The target was a bacterial zinc finger domain-containing protein, or possibly one domain of it, and the binder was a 113-residue nanobody.

Target sequence: PDPLVDDAAEGEERFVATVRRKPTAIGLLLMDQAVVSGIGNVYRAEILFRARQNPHTPGRDVPGETVRAMWRDWVGLLAIGVETGQMMTMDDLDSEAYRRAMAHRDDRHWVYHRAGLPCRVCGTTVLVEEAAGRKLYWCPRC

Starting nanobody: DVQLQASGGGSVQAGGSLRLSCVASQNINRFYLMGWYRQVPGSQRERVALIVFRITNYAGSVEGRFTISRDNAKNSIYLQMNNLKPEDSAVYYCRAVRYGEYWGQGTQVTVSS

The two are predicted to dock like this:
Amino acid sequence: PDPLVDDAAEGEERFVATVRRKPTAIGLLLMDQAVVSGIGNVYRAEILFRARQNPHTPGRDVPGETVRAMWRDWVGLLAIGVETGQMMTMDDLDSEAYRRAMAHRDDRHWVYHRAGLPCRVCGTTVLVEEAAGRKLYWCPRC
Amino acid sequence: DVQLQASGGGSVQAGGSLRLSCVASQNINRFYLMGWYRQVPGSQRERVALIVFRITNYAGSVEGRFTISRDNAKNSIYLQMNNLKPEDSAVYYCRAVRYGEYWGQGTQVTVSS
Repeated sequence: PDPLVDDAAEGEERFVATVRRKPTAIGLLLMDQAVVSGIGNVYRAEILFRARQNPHTPGRDVPGETVRAMWRDWVGLLAIGVETGQMMTMDDLDSEAYRRAMAHRDDRHWVYHRAGLPCRVCGTTVLVEEAAGRKLYWCPRC
Repeated sequence: DVQLQASGGGSVQAGGSLRLSCVASQNINRFYLMGWYRQVPGSQRERVALIVFRITNYAGSVEGRFTISRDNAKNSIYLQMNNLKPEDSAVYYCRAVRYGEYWGQGTQVTVSS
């Protein structure tokens, strides 16, 4: 088998197992370098929103399939970021929407830096709070 | 799960052509990045040609010689490689991205002088 494929599968399984052992909130675990390297604050907020996952749920209480889905989502978002140079997290962009998002930060994200604005999905005001020294953006309804 | 199956590699004289195929086990419309990478032993895997949100991107070393395309009905992408050079010799891998990333097994391309 391809070593890159094997390394990816091992990383996924370690992530799922590590998260599901911990009583710490998933929103804090995604920023913990001992759990995962390379998820930054933008991807944390966006991955949680895309998974419809409450950031305050303890890691051990997040369903394993949800944890795995978040990992896979992050791997894909990071791949796009590497190839495009931007942290693109919005779905199903046509070519024009893609070009706008590449040019304008305001069009790139579901929740990050959108505190006080309506959630793009449900209209509920996006919240921001301090979580271990970093701002956590989230939609409380989604 | 997504499986990708790459084929079409082989040996060819410099100046020749090859066409690589990558067949996905799922509808390729769902992926927002698909494309081809290549690797020689001892080097990092390098980008060759990609489709990202339907916009194509080529490595400078292959632009004008290689063409990436897709056929949604066959769940496939292709790499048409023309005017091949010895430095194009490598194992070629296809990649697809959305909700994870998936790699095909490689197909060897060997270009002789």

The site combined a helical stretch of the target, from Arg72 to Thr84, with the Met90 to Asp94 loop and the helix carrying Ser95 and Tyr98. Residues are numbered sequentially along each chain, without an antibody numbering scheme. All structures and binding outcomes here were computed, not measured. Each step made substitutions in the baseline, the best nanobody so far, and only improvements were carried forward.

## Step 1: Phe53→Met

Predicted effect of Phe53→Met: probably a worse binder. In CDR2, the phenylalanine had rested against target Leu93 and Tyr98. The variant could not be placed reliably, perhaps because a flexible methionine is a poor substitute for a flat, rigid ring.

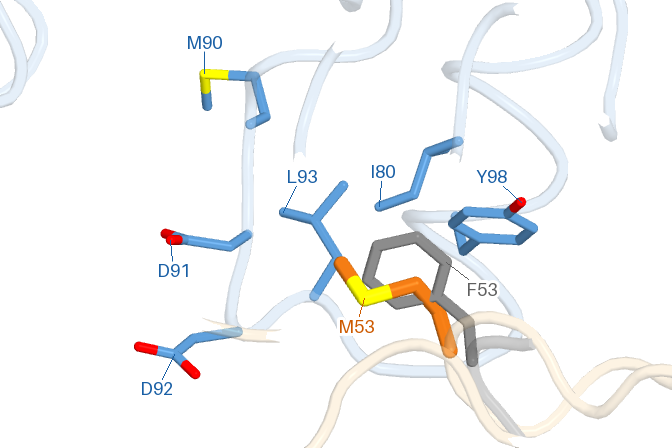
Phe53→Met near target Leu93 and Tyr98, with the old side chain gray, the new one orange and target residues blue. These views use one predicted model apiece and draw its polar contacts as dashes; some don't hold up in repeat predictions, and the text doesn't count them.

## Step 2: Glu101→Ser

There was reason to expect that Glu101→Ser weakened binding. This CDR3 glutamate had lain against target Val75, which serine may have been too short to reach. No dependable pose emerged to check this.

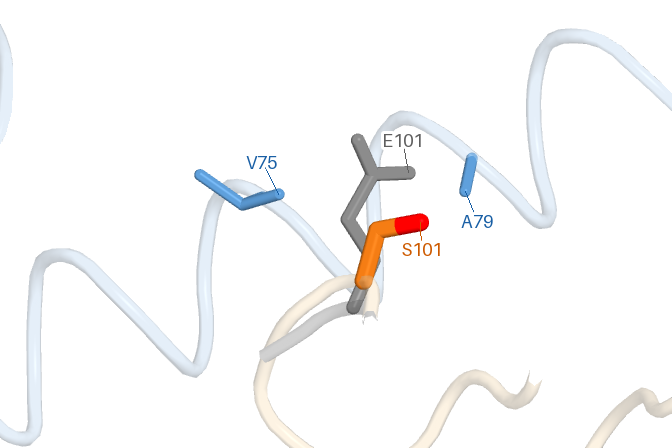
Glu101→Ser laid onto the earlier pose, with target Val75 and Ala79.

## Step 3: Leu33→Val

Next to the baseline, the Leu33→Val variant was predicted to bind worse. The CDR1 leucine had touched target Ile80 and Glu83. Valine is also hydrophobic but shorter, and may have left a gap, though its placement was uncertain.

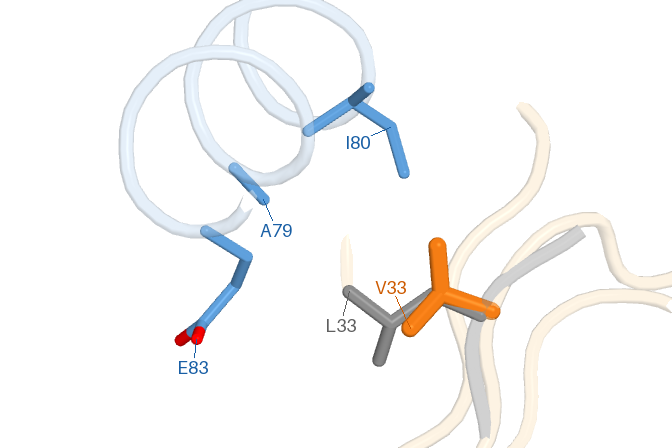
Leu33→Val laid onto the earlier pose, with target Ala79, Ile80 and Glu83.

## Step 4: Arg98→Tyr

Arg98→Tyr was modelled as a probable loss. The CDR3 arginine had formed a salt bridge with target Asp92, which a neutral tyrosine cannot do. That may have mattered in this pose, but the variant gave no trustworthy complex.

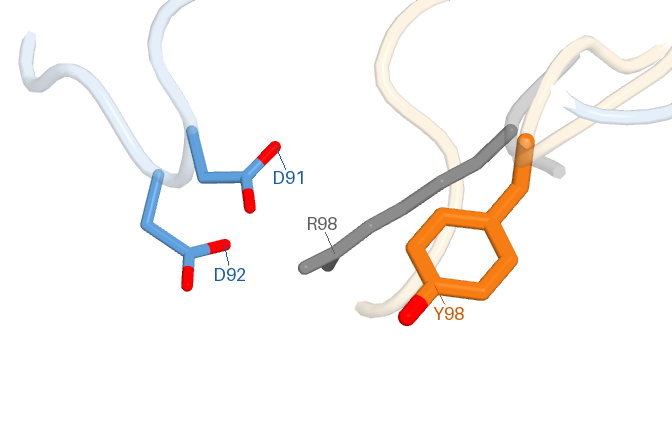
Arg98→Tyr laid onto the earlier pose, with target Asp91 and Asp92.

## Step 5: Tyr32→Phe

Tyr32→Phe was expected to make binding weaker, and it left the pose uncertain. The CDR1 tyrosine had packed against target Ile80. Phenylalanine lacks only the hydroxyl, so that contact did not explain the result.

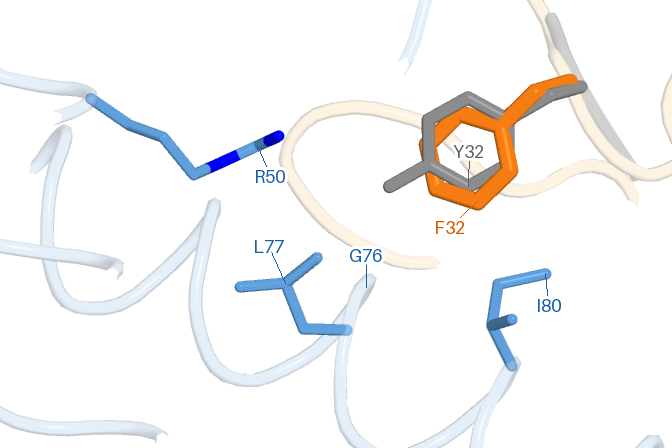
Tyr32→Phe with target Gly76, Leu77 and Ile80.

## Step 6: Leu33→His

Compared with the baseline, Leu33→His bound worse in the prediction. No reliable arrangement replaced the leucine's contacts with target Ile80 and Glu83. Together with step 3, this suggested that the spot needed both leucine's reach and its nonpolar character.

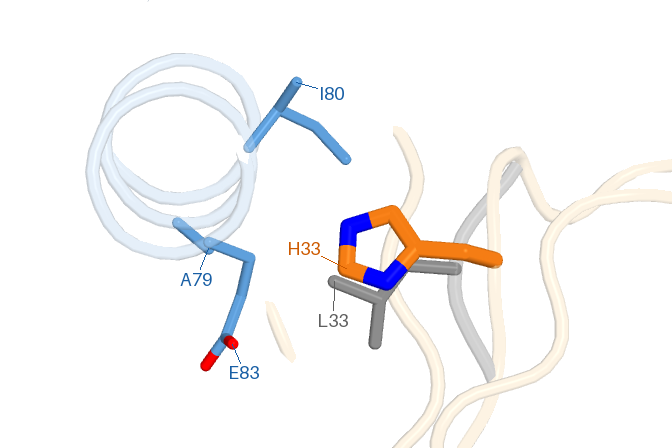
Leu33→His laid onto the earlier pose, with target Ala79, Ile80 and Glu83.

## Step 7: Val97→Thr + Arg98→Asn

Predicted effect of Val97→Thr + Arg98→Asn: probably a worse binder. The CDR3 valine had covered target Gly76 and Ala79, while the arginine paired with target Asp92. The substitutions put a hydroxyl at a nonpolar contact and removed a charge. Either could have unsettled the complex, which was no longer well defined.

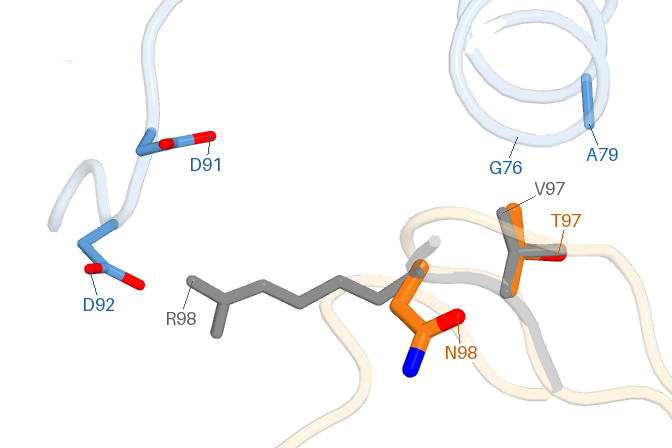
Val97→Thr + Arg98→Asn laid onto the earlier pose, with target Gly76, Ala79, Asp91 and Asp92.

## Step 8: Gly100→Gln

There was reason to expect that Gly100→Gln strengthened binding, and it entered the baseline. The CDR3 glycine had made a backbone-to-backbone hydrogen bond with target Arg72. Glutamine instead touched target Ala8, and the nanobody shifted.

Binder Tyr32 now hydrogen-bonded to target Asp73 and packed against Asp73 and Gly76. In exchange, binder Val97 left target Gly76, Arg98 lost its salt bridge to Asp92, and Glu101 left Val75. The benefit may have come more from this reseating than from glutamine's own contact.

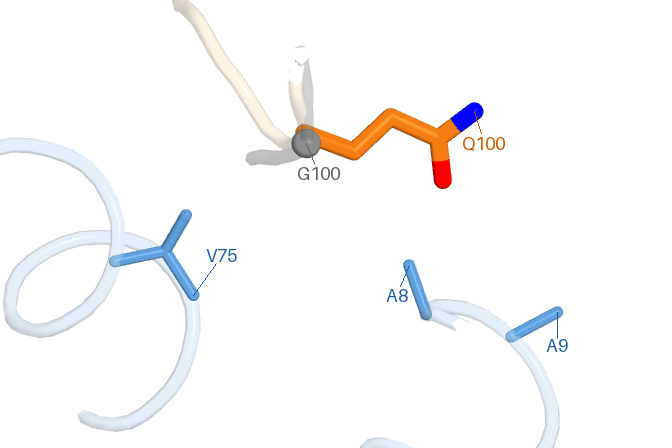
Gly100→Gln with the old binder laid onto the new pose, and target Ala8, Ala9 and Val75.

## Step 9: Ile55→Ala

Next to the baseline, the Ile55→Ala variant was predicted to bind better, and it was kept. The CDR2 isoleucine had touched target Ser95, Tyr98 and Arg99, and alanine retained the first two.

Its neighbours gained contacts: binder Val52 met target Tyr98, Phe53 reached Leu77, and the Thr56 backbone hydrogen-bonded to Ser95. Binder Leu33 lost a contact with target Ala79. Removing bulk plausibly let CDR2 settle more snugly.

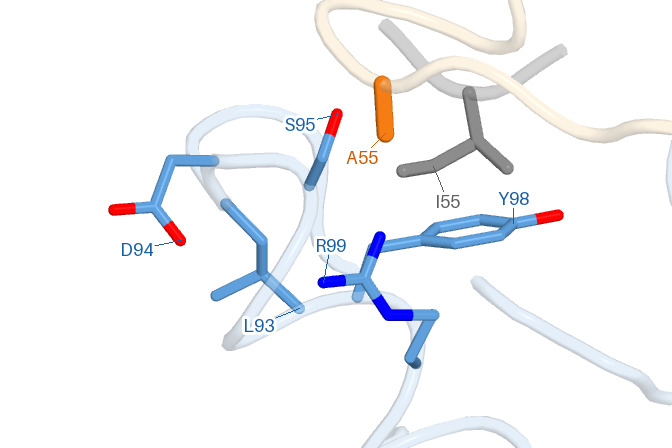
Ile55→Ala with target Ser95, Tyr98 and Arg99.

## Step 10: Tyr32→Phe + Tyr99→Leu

Tyr32→Phe + Tyr99→Leu was modelled as a much worse binder. Phenylalanine kept the packing on target Asp73, Gly76, Leu77 and Ile80, but could not hydrogen-bond to Asp73. In CDR3, leucine still touched target Arg72, though without an aromatic face to offer it. The missing hydrogen bond was a natural suspect, but the two effects could not be separated.

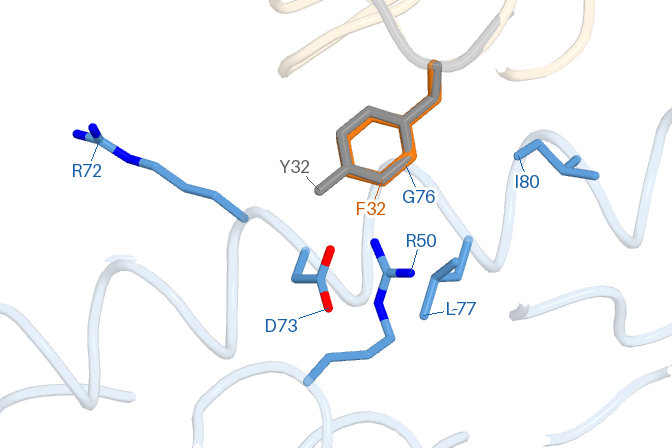
Tyr32→Phe with target Asp73, Gly76, Leu77 and Ile80.

## Step 11: Val52→Ile + Arg98→Thr

Val52→Ile + Arg98→Thr was expected to make binding stronger, and both joined the baseline. In CDR2, isoleucine met target Ile80 and Tyr98 as valine had, perhaps filling the space better with its extra carbon. The arginine, now without its salt bridge, had only grazed target Arg72, Val75 and Gly76, and threonine brushed the last two. Removing a positive charge near Arg72 may have helped, but neither substitution was tested alone.

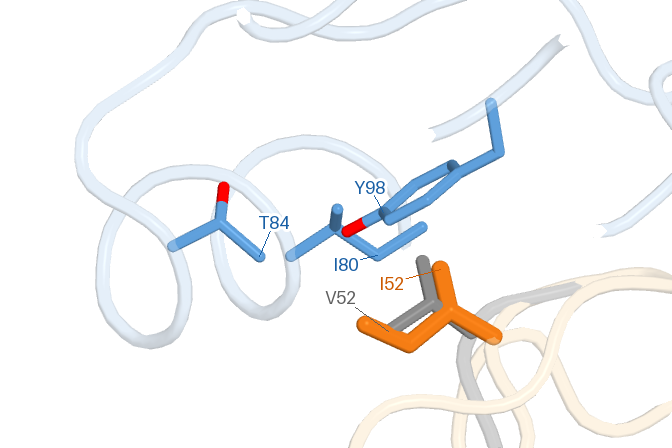
Val52→Ile with target Ile80, Thr84 and Tyr98.

## Step 12: Asn57→Glu

Compared with the baseline, Asn57→Glu bound far worse in the prediction and yielded no credible pose. The CDR2 asparagine had only skimmed target Tyr98, too little to explain such a drop. An added negative charge might have been unwelcome beside this acid-rich site.

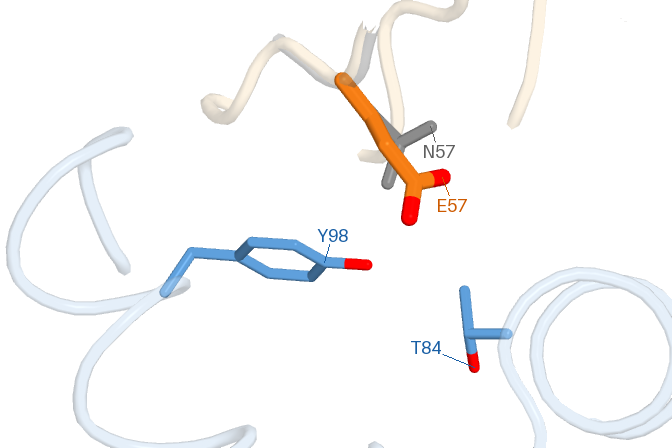
Asn57→Glu laid onto the earlier pose, with target Thr84 and Tyr98.

## Step 13: Phe53→Pro + Arg54→His

Predicted effect of Phe53→Pro + Arg54→His: probably a far worse binder. The phenylalanine had nestled among target Leu77, Ile80, Met90 and Asp91, while the arginine lay against target Asp92 and hydrogen-bonded to its backbone. The variant adopted a different pose, with proline making no lasting contact and histidine forming a backbone hydrogen bond to target Arg50. Both CDR2 anchors were gone, so neither loss alone could be blamed.

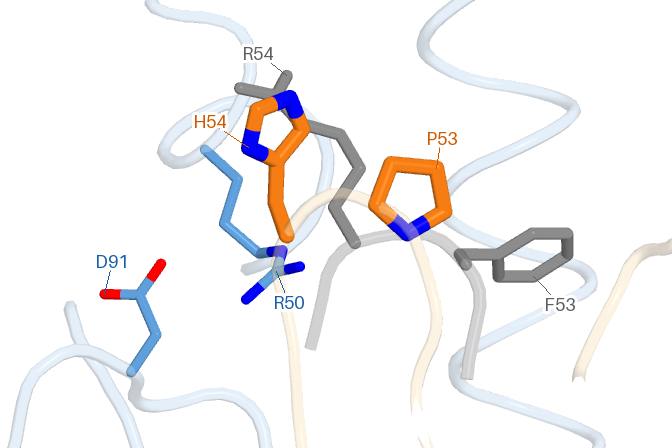
Phe53→Pro + Arg54→His with the old binder laid onto the new pose, and target Arg50 and Asp91.

## Step 14: Glu101→Ser

There was reason to expect that Glu101→Ser now made binding neither stronger nor weaker, and it was not kept. Neither side chain held a steady target contact. The substitution had been costly in step 2, when the glutamate touched target Val75, so its effect appeared to depend on the pose.

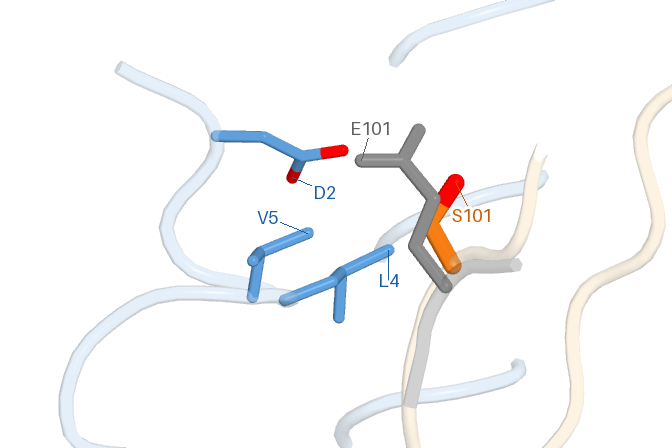
Glu101→Ser with target Asp2, Leu4 and Val5.

## Step 15: Phe53→Trp

Next to the baseline, the Phe53→Trp variant was predicted to bind about equally well, and phenylalanine stayed. Tryptophan preserved the contacts with target Leu77, Ile80, Met90 and Asp91 and added Thr89. The patch seemed to accommodate a larger aromatic ring without rewarding it.

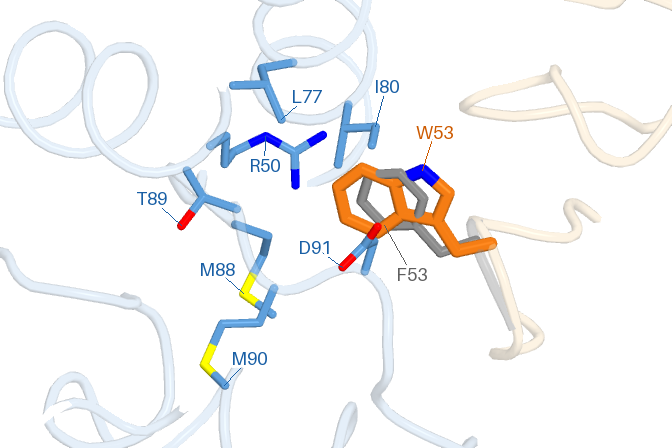
Phe53→Trp with target Leu77, Ile80, Thr89, Met90 and Asp91.

## Step 16: Arg95→Asn + Gln100→Lys

Arg95→Asn + Gln100→Lys was modelled as a large loss, with no well-defined complex. The CDR3 arginine had formed a salt bridge with target Glu83, which the short, neutral asparagine could not replace. The glutamine no longer had a persistent target contact. The salt bridge was therefore the likelier cause, although lysine's charge could have contributed.

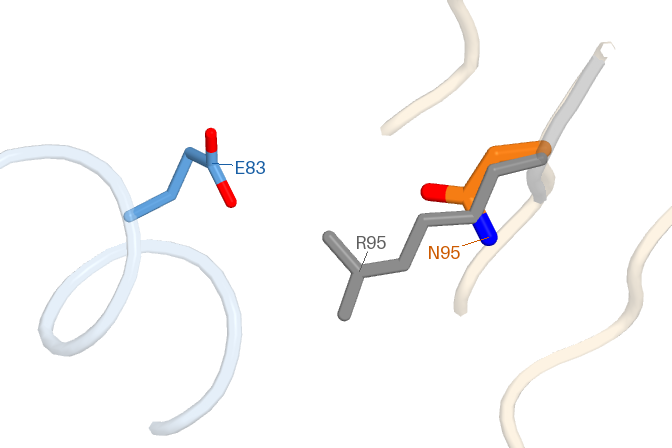
Arg95→Asn laid onto the earlier pose, with target Glu83.

## Step 17: Phe53→Arg

Phe53→Arg was expected to make binding weaker. Arginine gave up the ring's packing on target Leu77, Ile80, Met90 and Asp91, and brought a positive charge close to target Arg50. Binder Arg54 gained a contact with target Asp94, but binder Thr56 lost a hydrogen bond to target Ser95. Repulsion and poorer hydrophobic packing probably both played a part.

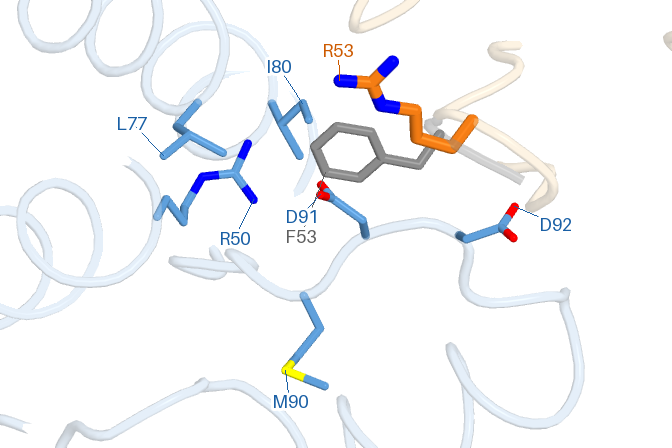
Phe53→Arg with target Arg50, Leu77, Ile80, Met90 and Asp91.

## Step 18: Ala55→Ile + Thr98→Arg

Compared with the baseline, Ala55→Ile + Thr98→Arg, which restored two starting residues, bound worse in the prediction. Isoleucine touched target Ser95 and Tyr98 as alanine had, and arginine only brushed target Arg72 and Gly76. Binder Gln100 regained target Ala8, but binder Phe53 left Leu77 and binder Thr56 lost both hydrogen bonds to Ser95. This largely mirrored step 9, suggesting that bulk at position 55 hindered CDR2, though the arginine may have shared the cost.

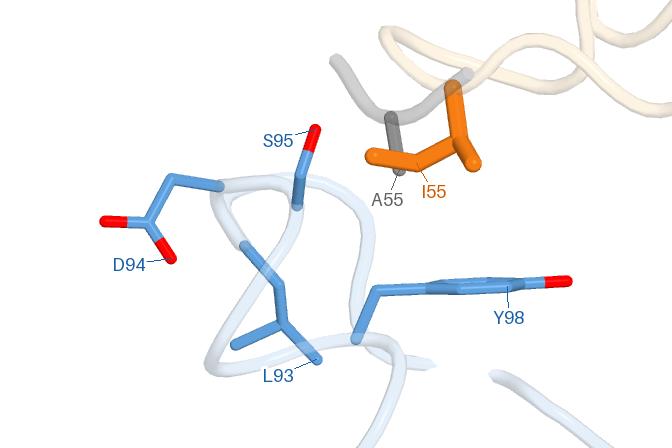
Ala55→Ile with target Ser95 and Tyr98.

## The resulting design

The best design came from step 11 and carried Val52→Ile + Ile55→Ala + Arg98→Thr + Gly100→Gln. It was predicted to bind far better than the starting nanobody, with a confidently modelled interface.

Final nanobody: DVQLQASGGGSVQAGGSLRLSCVASQNINRFYLMGWYRQVPGSQRERVALIIFRATNYAGSVEGRFTISRDNAKNSIYLQMNNLKPEDSAVYYCRAVTYQEYWGQGTQVTVSS

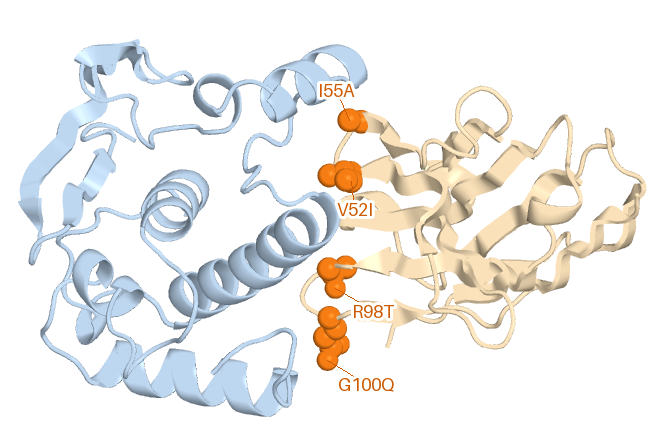
The whole final complex, with the target pale blue, the binder pale orange and side chains that differ from the start as orange spheres.

## What the predictions favored

Along the target's helix, the predictions favored tyrosine at binder position 32, covering Gly76, Leu77 and Ile80 while hydrogen-bonding to Asp73. Target Glu83 was held by a salt bridge from binder Arg95, a hydrogen bond from framework Tyr37, and packing from Leu33 and Leu50. Binder Val97 and Tyr99 covered target Ala79, Arg72 and Val75.

In CDR2, they favored an aromatic ring at 53 and a small residue at 55, where alanine apparently let binder Thr56 hydrogen-bond to target Ser95. Binder Ile52 spanned target Ile80 and Tyr98, and binder Arg54 held the Asp92 backbone. Glutamine at 100 was preferred to glycine, possibly through its effect on the pose, and position 98 needed no charge once the nanobody had shifted.

The predictions argued against a positive charge at binder position 53, glutamate at 57, a shorter or polar residue at 33, and removing the hydroxyl at 32. Changes that removed binder Arg54, Arg95 or Tyr99 also fared badly, though each was tested only alongside another substitution.